User: The target is a DUF4468 domain-containing protein from Flavobacteriia, possibly just one domain of it, and the binder is a nanobody.

Target sequence: MHKLFLILLVSTFSFSQEKEFTITQIDSIVKTIQPKMESSGILKKNKKTIGGFGNTTYEYKNKLIYSYYTETTKDKEFEFFHYYEFYYINEKPIFIKINIEKSNNKDYSVDAFNINLSETESTSFKEIKNPFLINLRMKLNRIIFDFINKKMPE

Starting nanobody: ELQLVESGGGLVQAGGSLTVSCAASGDIFIIYNMGWSRQAPGKERELVAEISSGRRTNYADTVKGRFTISRDNAKNTLYLQMNSLKPEDTAMYYCAAGIAPLSKQEYRHWGQGTQVTVSG

Structure prediction before any mutation:
Amino acid sequence: MHKLFLILLVSTFSFSQEKEFTITQIDSIVKTIQPKMESSGILKKNKKTIGGFGNTTYEYKNKLIYSYYTETTKDKEFEFFHYYEFYYINEKPIFIKINIEKSNNKDYSVDAFNINLSETESTSFKEIKNPFLINLRMKLNRIIFDFINKKMPE
Amino acid sequence: ELQLVESGGGLVQAGGSLTVSCAASGDIFIIYNMGWSRQAPGKERELVAEISSGRRTNYADTVKGRFTISRDNAKNTLYLQMNSLKPEDTAMYYCAAGIAPLSKQEYRHWGQGTQVTVSG
């Protein structure tokens, strides 16, 4: 009984220590490996091309560690450029880098921010009420779901 | 398949100016981050300028203030305006494209190159 308990405790320690990578460590690994999957495509609205998307995944020891999604669209007034980078531990999303650029002949703006998913659990309801953040979160969740299930987002 | 074709290279005197162009076809140009790399004889290829699909630019220190990268998304064309040219700018200039963020500098599509020769 006591021998089994001690063996399980030691195994738990080793397992927990070996599984965590920092964002910096994931970036370093990604620089040394080839992408696992890549895809791109066009975006249409009412049978008219409005833009395109691209995405890529990286795996380390057969586990998803990093992915990115890019999207470029336009409407009558603006071009929109979206870059999302996703970081994973044990194939669970832990961190997202977001860049959103908006431009036309007169105006240019950039929104760049990060989401630490362990930090957002306690404050999520207040931030979700903003319609832009609600729509962005829903889009990110769909993209993450596809990546985790080894599907390429569209 | 994205196809890239450079043009506009040639012979120019030191202190002169030249614009090289890259025409893209066969895919959605606006999703690509684009760059210009060069390779002189006996030297490694170096990235000299890059521009994101959102028009954020980066330059190598050796060309800052002299070279300007730009893109025309309506014409599917990338440009490099080169001013105050020096003999050490002599190289084959290659157009490059990729969907990776600029911080990864991952370019998977390349043109055949256009020669720029600066005499002096």
């Amino acid at each position: 009984m006591h021998k089994l308990f001690l063996i399980l405790l030691v195994s738990t320690f080793s397992f927990s220590q070996e599984k965590e990578f920092t964002i910096t460590q994931i970036d370093s690994i990604v620089k040394t490996i080839q992408p696992k999957m890549e895809s791109s495509g066009i975006l249409k609205k009412n049978k008219k091309t409005i833009g395109g998307f691209g995405n890529t995944t990286y795996e380390y020891k057969n586990k998803l560690i990093y992915s990115y999604y890019t999207e470029t669209t336009k409407d009558k007034e603006f071009e929109f450029f979206h870059y999302y980078e996703f970081y994973y531990i044990n194939e669970k999303p832990i961190f997202i880098k977001i860049n959103i650029e908006k431009s036309n002949n007169k105006d240019y703006s950039v929104d760049a921010f990060n989401i630490n998913l362990s930090e957002t659990e306690s404050t999520s309801f207040k931030e979700i009420k903003n319609p832009f953040l609600i729509n962005l979160r829903m889009k990110l969740n769909r993209i993450i779901f596809d990546f985790i299930n080894k599907k390429m987002p569209e | 398949e994205l196809q890239l074709v450079e043009s506009g290279g040639g012979l120019v005197q030191a202190g002169g100016s030249l614009t090289v162009s890259c025409a893209a076809s066969g895919d959605i140009f606006i999703i690509y981050n684009m760059g210009w790399s060069r390779q002189a004889p006996g030297k490694e290829r170096e990235l000299v300028a890059e521009i994101s699909s959102g028009r954020r630019t980066n330059y190598a220190d050796t060309v800052k203030g002299r070279f300007t990268i730009s893109r025309d998304n309506a014409k599917n064309t990338l440009y490099l305006q080169m001013n105050s040219l020096k003999p050490e700018d002599t190289a084959m200039y290659y157009c490059a494209a990729g969907i990776a963020p600029l911080s990864k500098q991952e370019y998977r599509h390349w043109g055949q190159g256009t020669q720029v020769t600066v005499s002096g």

What does the binding site look like?

Reply: It is mostly a face of beta strands, where the target's aromatic Y68 and F81 lie among acidic E38, E79, E85 and E101. All three of the nanobody's binding loops, CDR1 to CDR3, reach it. Numbering runs sequentially along each chain and follows no antibody scheme. Every structure and every change in binding here is a computational prediction, unconfirmed by measurement.

User: With the starting nanobody as the baseline, what happens to binding in the S52T variant?

Reply: It is predicted to stay put. In CDR2, S52 only grazes target E101, whereas threonine hydrogen-bonds to it. The new bond brings no evident advantage, so serine stays.

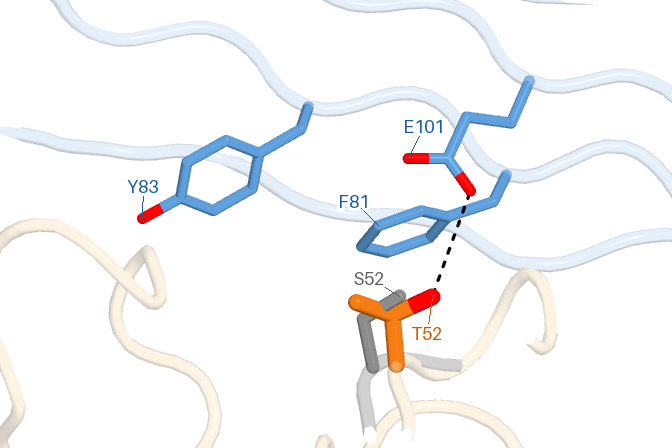
S52T is shown with the old side chain in gray, the new one in orange, and target F81, Y83 and E101 in blue. Dashes in these pictures mark polar contacts in a single prediction; the description keeps to bonds found in a majority of the models.

User: Does the R55H variant hold on to the target more tightly?

Reply: Seemingly not; its predicted grip stays similar. The salt bridge from CDR2's R55 to target E79 becomes a hydrogen bond, and binder R108 stops packing against target E38. A polar partner may be enough for E79. The baseline is unchanged.

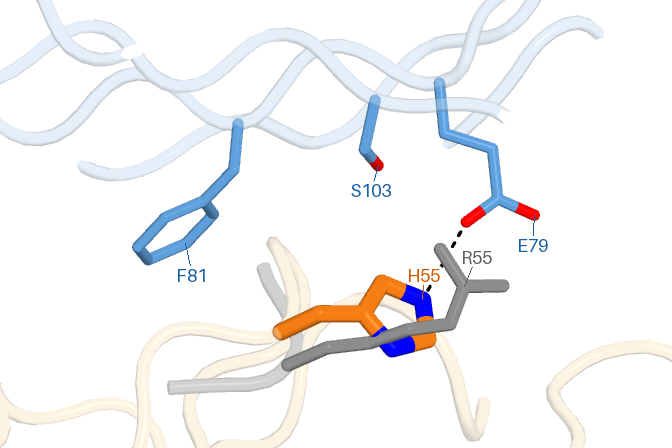
R55H is shown beside target E79, F81 and S103.

User: Can you tell me whether A100W damages the interface?

Reply: Yes, binding is expected to suffer. A100 in CDR3 rests against target Y68 and makes a backbone hydrogen bond to it. With tryptophan the nanobody has no reliable placement, which suggests too little room for a large ring.

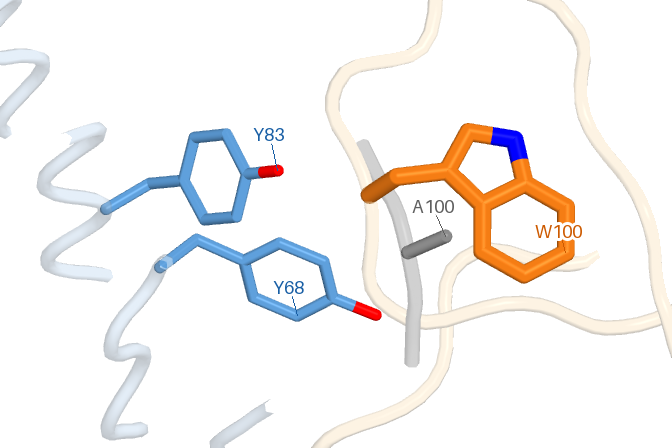
A100W is shown with target Y68 and Y83.

User: What verdict would you give N33D?

Reply: Unfavourable; computed binding goes down. N33 in CDR1 has no steady contact with the target, and the variant has no dependable pose, so contacts don't explain the loss. An added negative charge may be unwelcome near this acidic face.

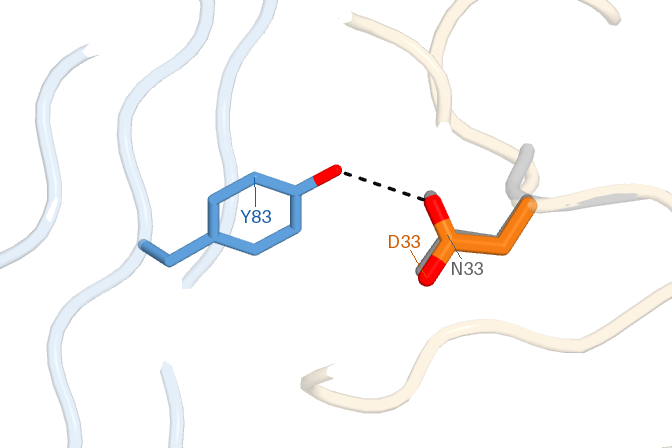
N33D is shown near target Y83.

User: What happens to binding with R56A?

Reply: It is predicted to stay about level. CDR2 gives up its salt bridge to target E101, and alanine only brushes target E101 and Y108. Binder R108 also loses its packing against target E38. The bridge appears dispensable, though the baseline keeps arginine.

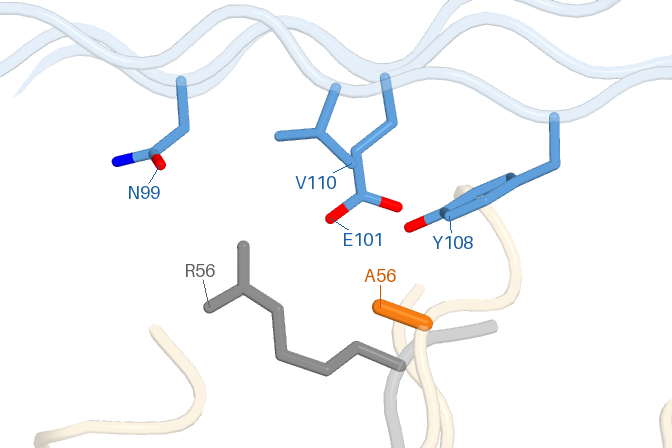
R56A is shown among target N99, E101, Y108 and V110.

User: Does I31Y give a tighter hold?

Reply: Seemingly not; the modelled grip loosens. I31 in CDR1 lies against target G52 and F53, and the tyrosine variant cannot be placed with confidence. Its ring may be too bulky so close to the strand.

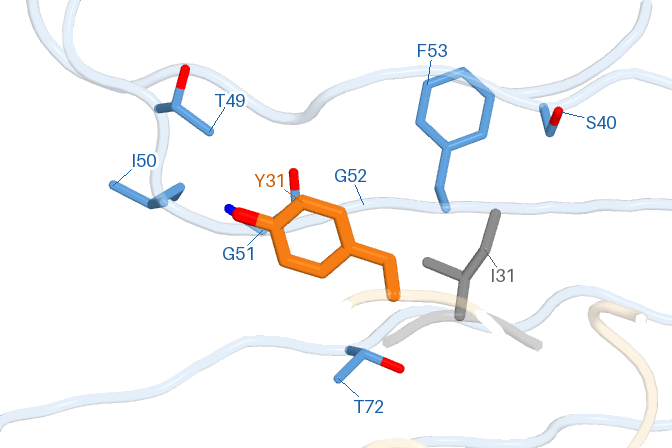
I31Y is shown with target residues including G52, F53 and T72.

User: Would G54W in the binder damage the interface?

Reply: Yes, predicted binding suffers. This CDR2 glycine lightly touches target F81, E101 and Y108, and no convincing complex emerges with tryptophan. Crowding is one plausible cause, and the loss of glycine's backbone freedom is another.

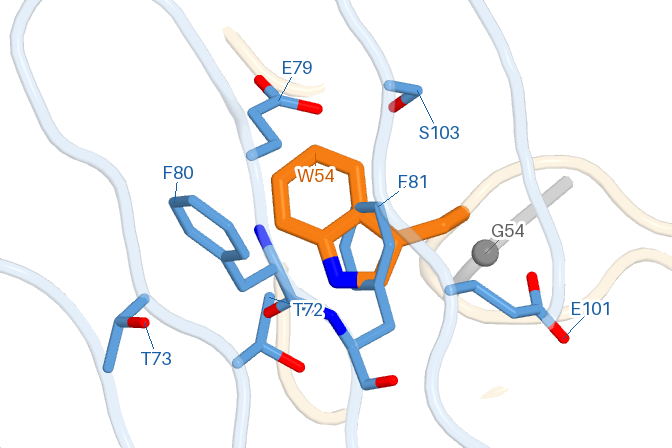
G54W is laid onto the baseline's pose, near target residues including E79, F81 and E101.

User: What is your verdict on K104F?

Reply: Unfavourable; binding is computed to fall. K104 in CDR3 forms a salt bridge with target D27 and leans on target Y66, while the variant's pose is uncertain. Phenylalanine offers a nonpolar surface but no charge, which probably suits these acidic surroundings poorly.

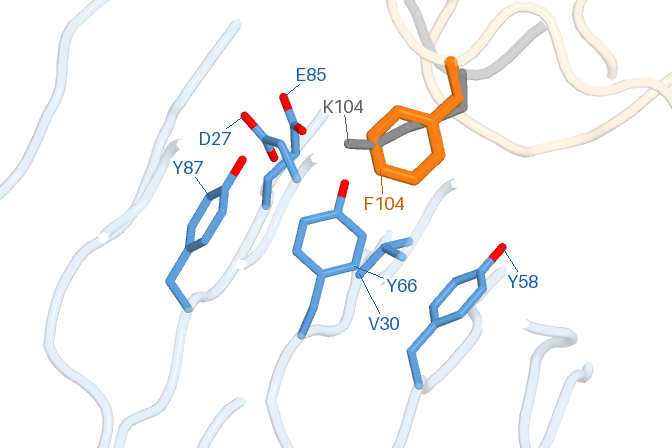
K104F is shown with target residues including D27, Y66 and E85.

User: What happens to binding in the I31L variant?

Reply: It is predicted to go down. Isoleucine fits against target G52 and F53, but leucine yields no trustworthy pose despite being the same size. Together with the tyrosine result, this suggests that the CDR1 position depends on isoleucine's shape, with its branch close to the backbone.

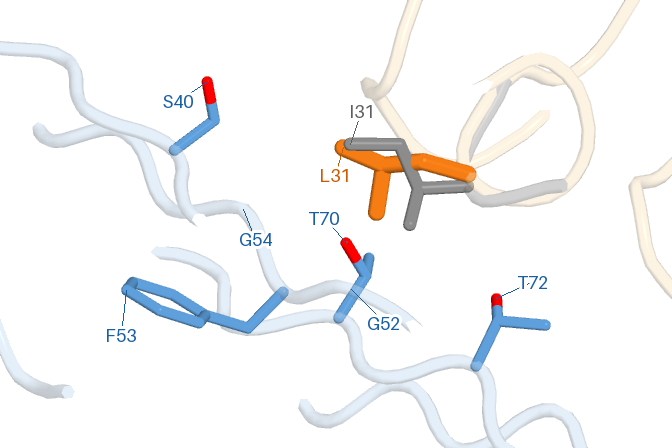
I31L is shown with target residues including G52, F53 and T70.

User: Does the I28V variant hold on more tightly?

Reply: Seemingly yes, according to the prediction. Valine is one carbon smaller and keeps this CDR1 position against target I42. Elsewhere, binder I99 gains packing with target E38, while binder I30 loses its backbone hydrogen bond to target T72. The nanobody may settle differently, though the contacts give no clear cause. I28V becomes the baseline.

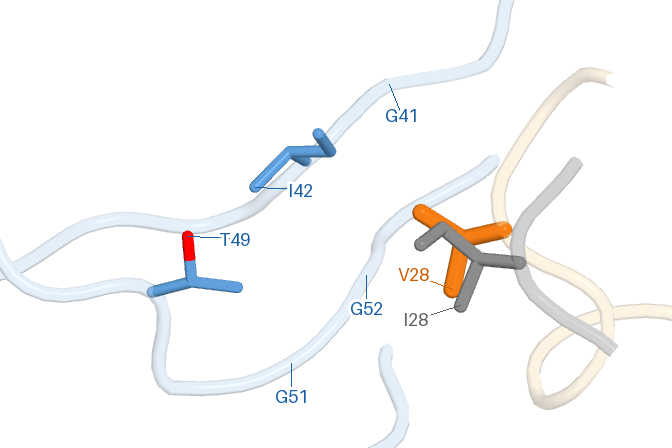
I28V is shown with target residues including G41, I42 and G51.

User: On that baseline, does K104P damage the interface?

Reply: Yes, binding is expected to suffer. The CDR3 lysine pairs with target D27 and lies against target V30 and Y66, whereas proline leaves the placement unresolved. Like phenylalanine, it removes the positive charge, a possible shared cause. It also restricts the backbone and cannot donate a backbone hydrogen bond.

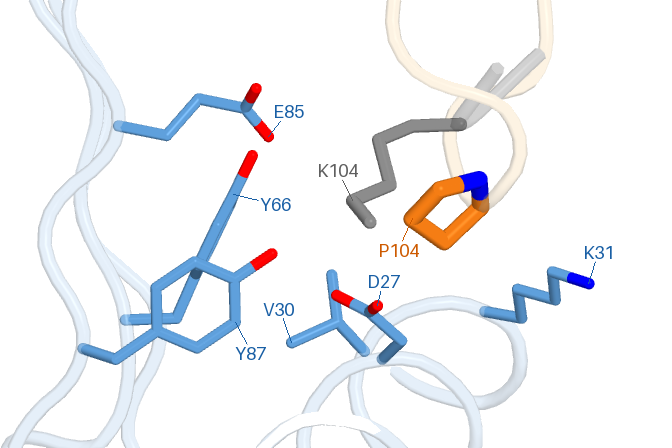
K104P is shown with target residues including D27, V30, K31 and Y66.

User: How would you judge I99P?

Reply: Unfavourable; modelled binding drops. I99 in CDR3 spreads across target E38, G54, N55 and Y68, and the proline variant finds no reliable fit. Proline probably covers less of that patch and may bend the loop away from it.

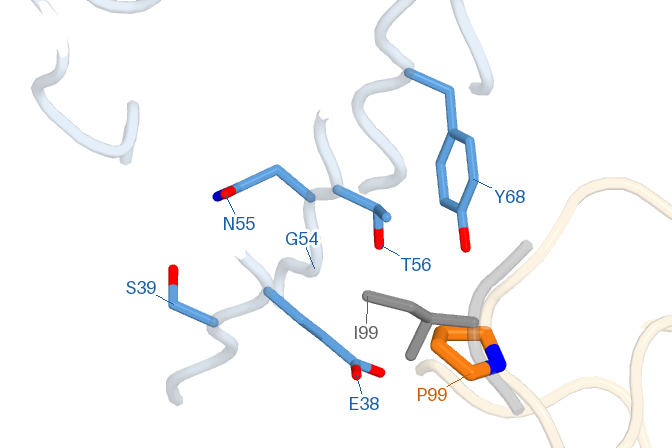
I99P is shown with target residues including E38, G54, N55 and Y68.

User: What happens to binding with Y107N?

Reply: It is predicted to go up. Neither residue at this CDR3 position contacts the target steadily, so the effect looks indirect. Binder Q105 replaces binder E106 in hydrogen-bonding to target Y58, and binder D27 replaces binder V28 against target I42. Binder P101 leaves target E85, and binder K104 comes near the like-charged target K97. The smaller residue may let the loop rearrange, but these mixed changes don't establish why it helps. The baseline is now I28V/Y107N.

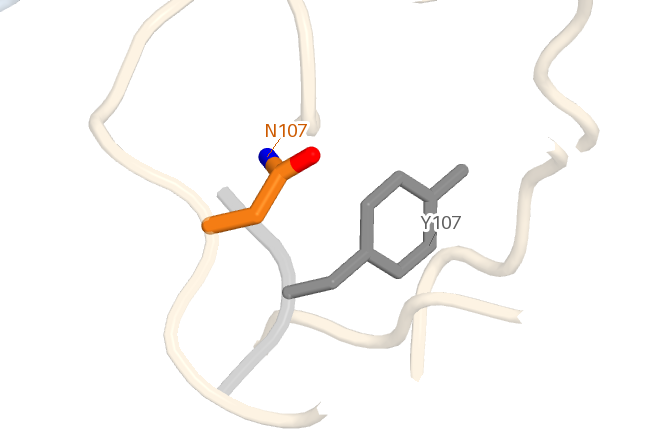
Y107N is shown with no target residue close enough to be drawn.

User: Does S53P tighten the hold?

Reply: Seemingly yes, and the predicted gain is large. S53 in CDR2 touches target F81, while proline nestles against both F81 and Y83. Its nonpolar ring plausibly suits that aromatic pair and may stiffen the loop in a useful shape.

Binder I30 regains its backbone bond to target T72, and binder I31 and E106 gain packing with target T70 and T32, respectively. In exchange, binder D27, I99 and K104 lose their respective contacts with target I42, Y68 and Y87. S53P joins the baseline.

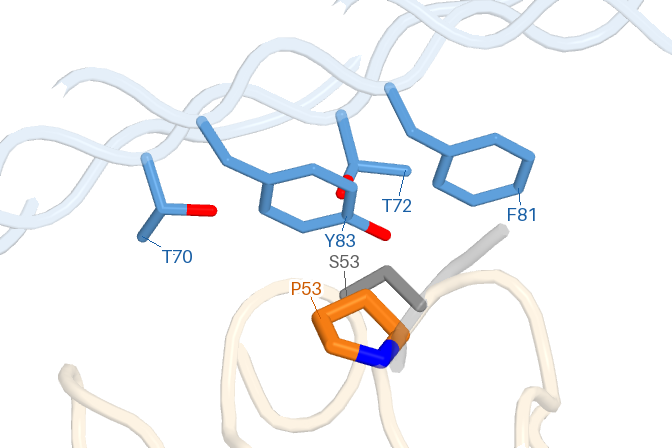
S53P is shown with target T70, T72, F81 and Y83.

User: Can you tell me whether S52D damages the interface?

Reply: Yes, computed binding suffers badly. The CDR2 serine now just skims target Y83. Aspartate packs against that tyrosine and hydrogen-bonds to it, but also puts a negative charge beside target E101. Although binder D27 regains target I42, binder I99 loses target T56, and binder K104 and E106 lose their backbone bonds to target K31. Since uncharged threonine is tolerated on the starting design, repulsion is the likely problem. Serine stays.

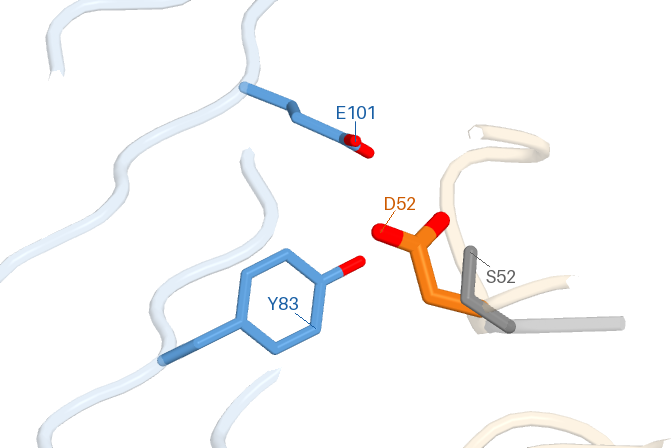
S52D is shown with target Y83 and E101.

User: What verdict would you give R56Q?

Reply: Neutral; predicted binding is flat. In this baseline R56 simply rests against target E101, and glutamine hydrogen-bonds to target Y108 instead. As with alanine, this CDR2 position seems not to need its charge. The baseline stands.

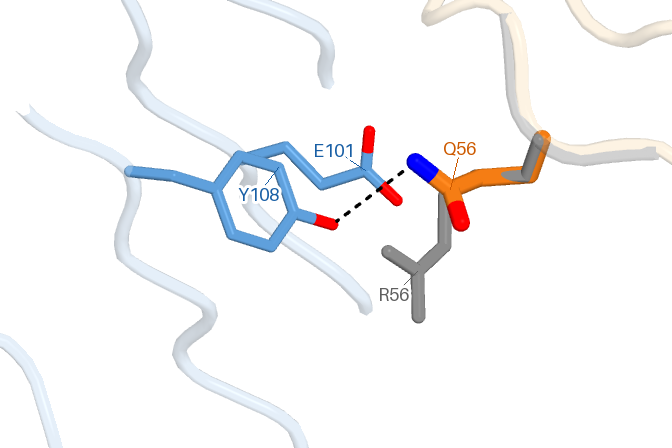
R56Q is shown with target E101 and Y108.

User: What happens with V28I, which restores the starting residue?

Reply: Binding is expected to stay put. Valine now only grazes target S40, G41, I42 and G52, and isoleucine packs against the first three. Binder D27 gains a hydrogen bond to target S40, while binder I31 loses target T70. Valine's earlier advantage therefore seems to depend on the rest of the design. It remains in the baseline.

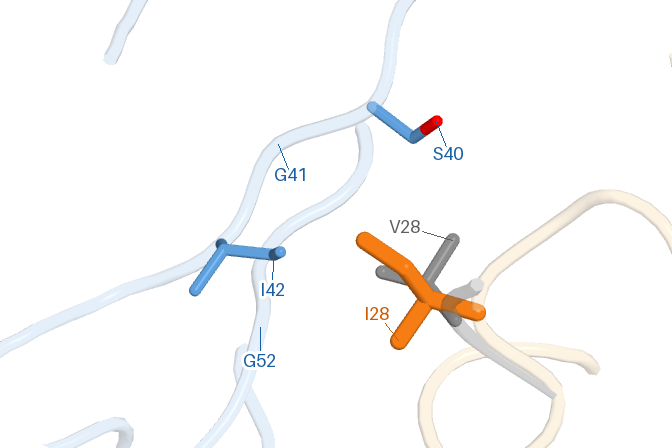
V28I is shown with target S40, G41, I42 and G52.

User: Does the R55D variant hold on more tightly?

Reply: Seemingly not; its predicted grip loosens sharply. R55 in CDR2 forms a salt bridge with target E79, and the aspartate variant has no credible pose. Because histidine is tolerated on the starting design, facing one acid with another probably costs more than merely losing the bridge.

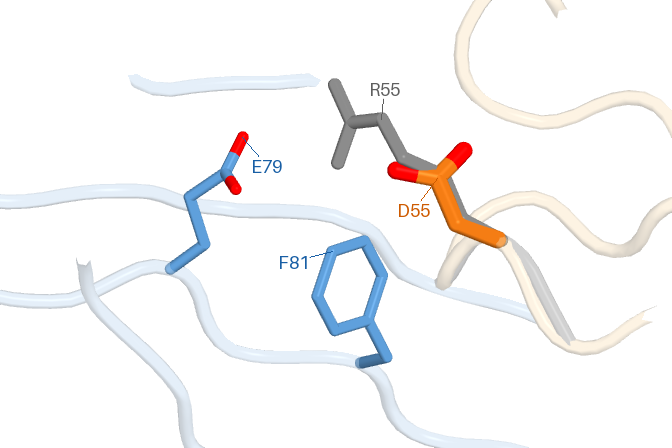
R55D is laid onto the baseline's pose, beside target E79 and F81.

User: Which design comes out best overall?

Reply: The best is I28V/S53P/Y107N, which is predicted to bind far better than the start and has a confidently modelled interface.

Its sequence is: ELQLVESGGGLVQAGGSLTVSCAASGDVFIIYNMGWSRQAPGKERELVAEISPGRRTNYADTVKGRFTISRDNAKNTLYLQMNSLKPEDTAMYYCAAGIAPLSKQENRHWGQGTQVTVSG

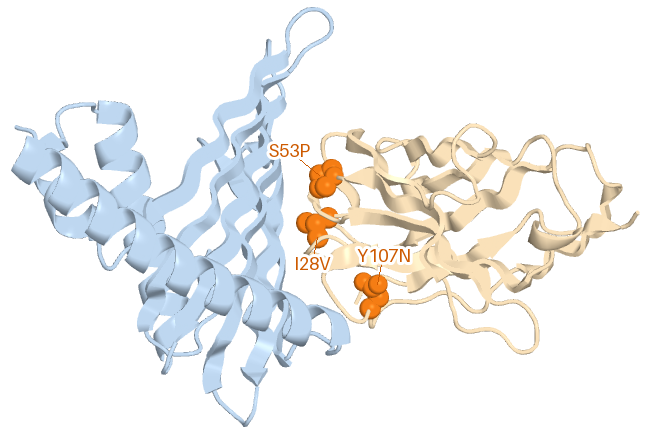
The whole final complex is shown with the target in pale blue, the binder in pale orange and the I28V/S53P/Y107N side chains as orange spheres.

User: What does this target want from a binder?

Reply: The predictions favour compact nonpolar side chains fitted closely to its strands. In CDR1, I30 covers target G51 and T72, and I31 covers target G52, F53 and T70. In CDR2, P53 meets target F81 and Y83 and gives the largest single gain. In CDR3, I99 spans target E38 and G54 to T56, while binder A100 and P101 rest on target Y68.

Around that packing, they favour a positive or hydrogen-bonding side chain at binder position 55, facing target E79, and lysine at binder position 104, which pairs with target E85 in the final design. The backbones of binder K104 and E106 also bond to the backbone of target K31. Asparagine is preferred to tyrosine at binder position 107, possibly through loop shape. Binder position 56 is more forgiving, and in the final design position 28 takes valine or isoleucine.

The predictions argue against aspartate at binder positions 33, 52 and 55, tryptophan at 54 and 100, leucine or tyrosine at 31, proline at 99 and 104, and phenylalanine at 104. Above all, they favour keeping negative charge away from target E79 and E101, even when the acidic side chain adds contacts.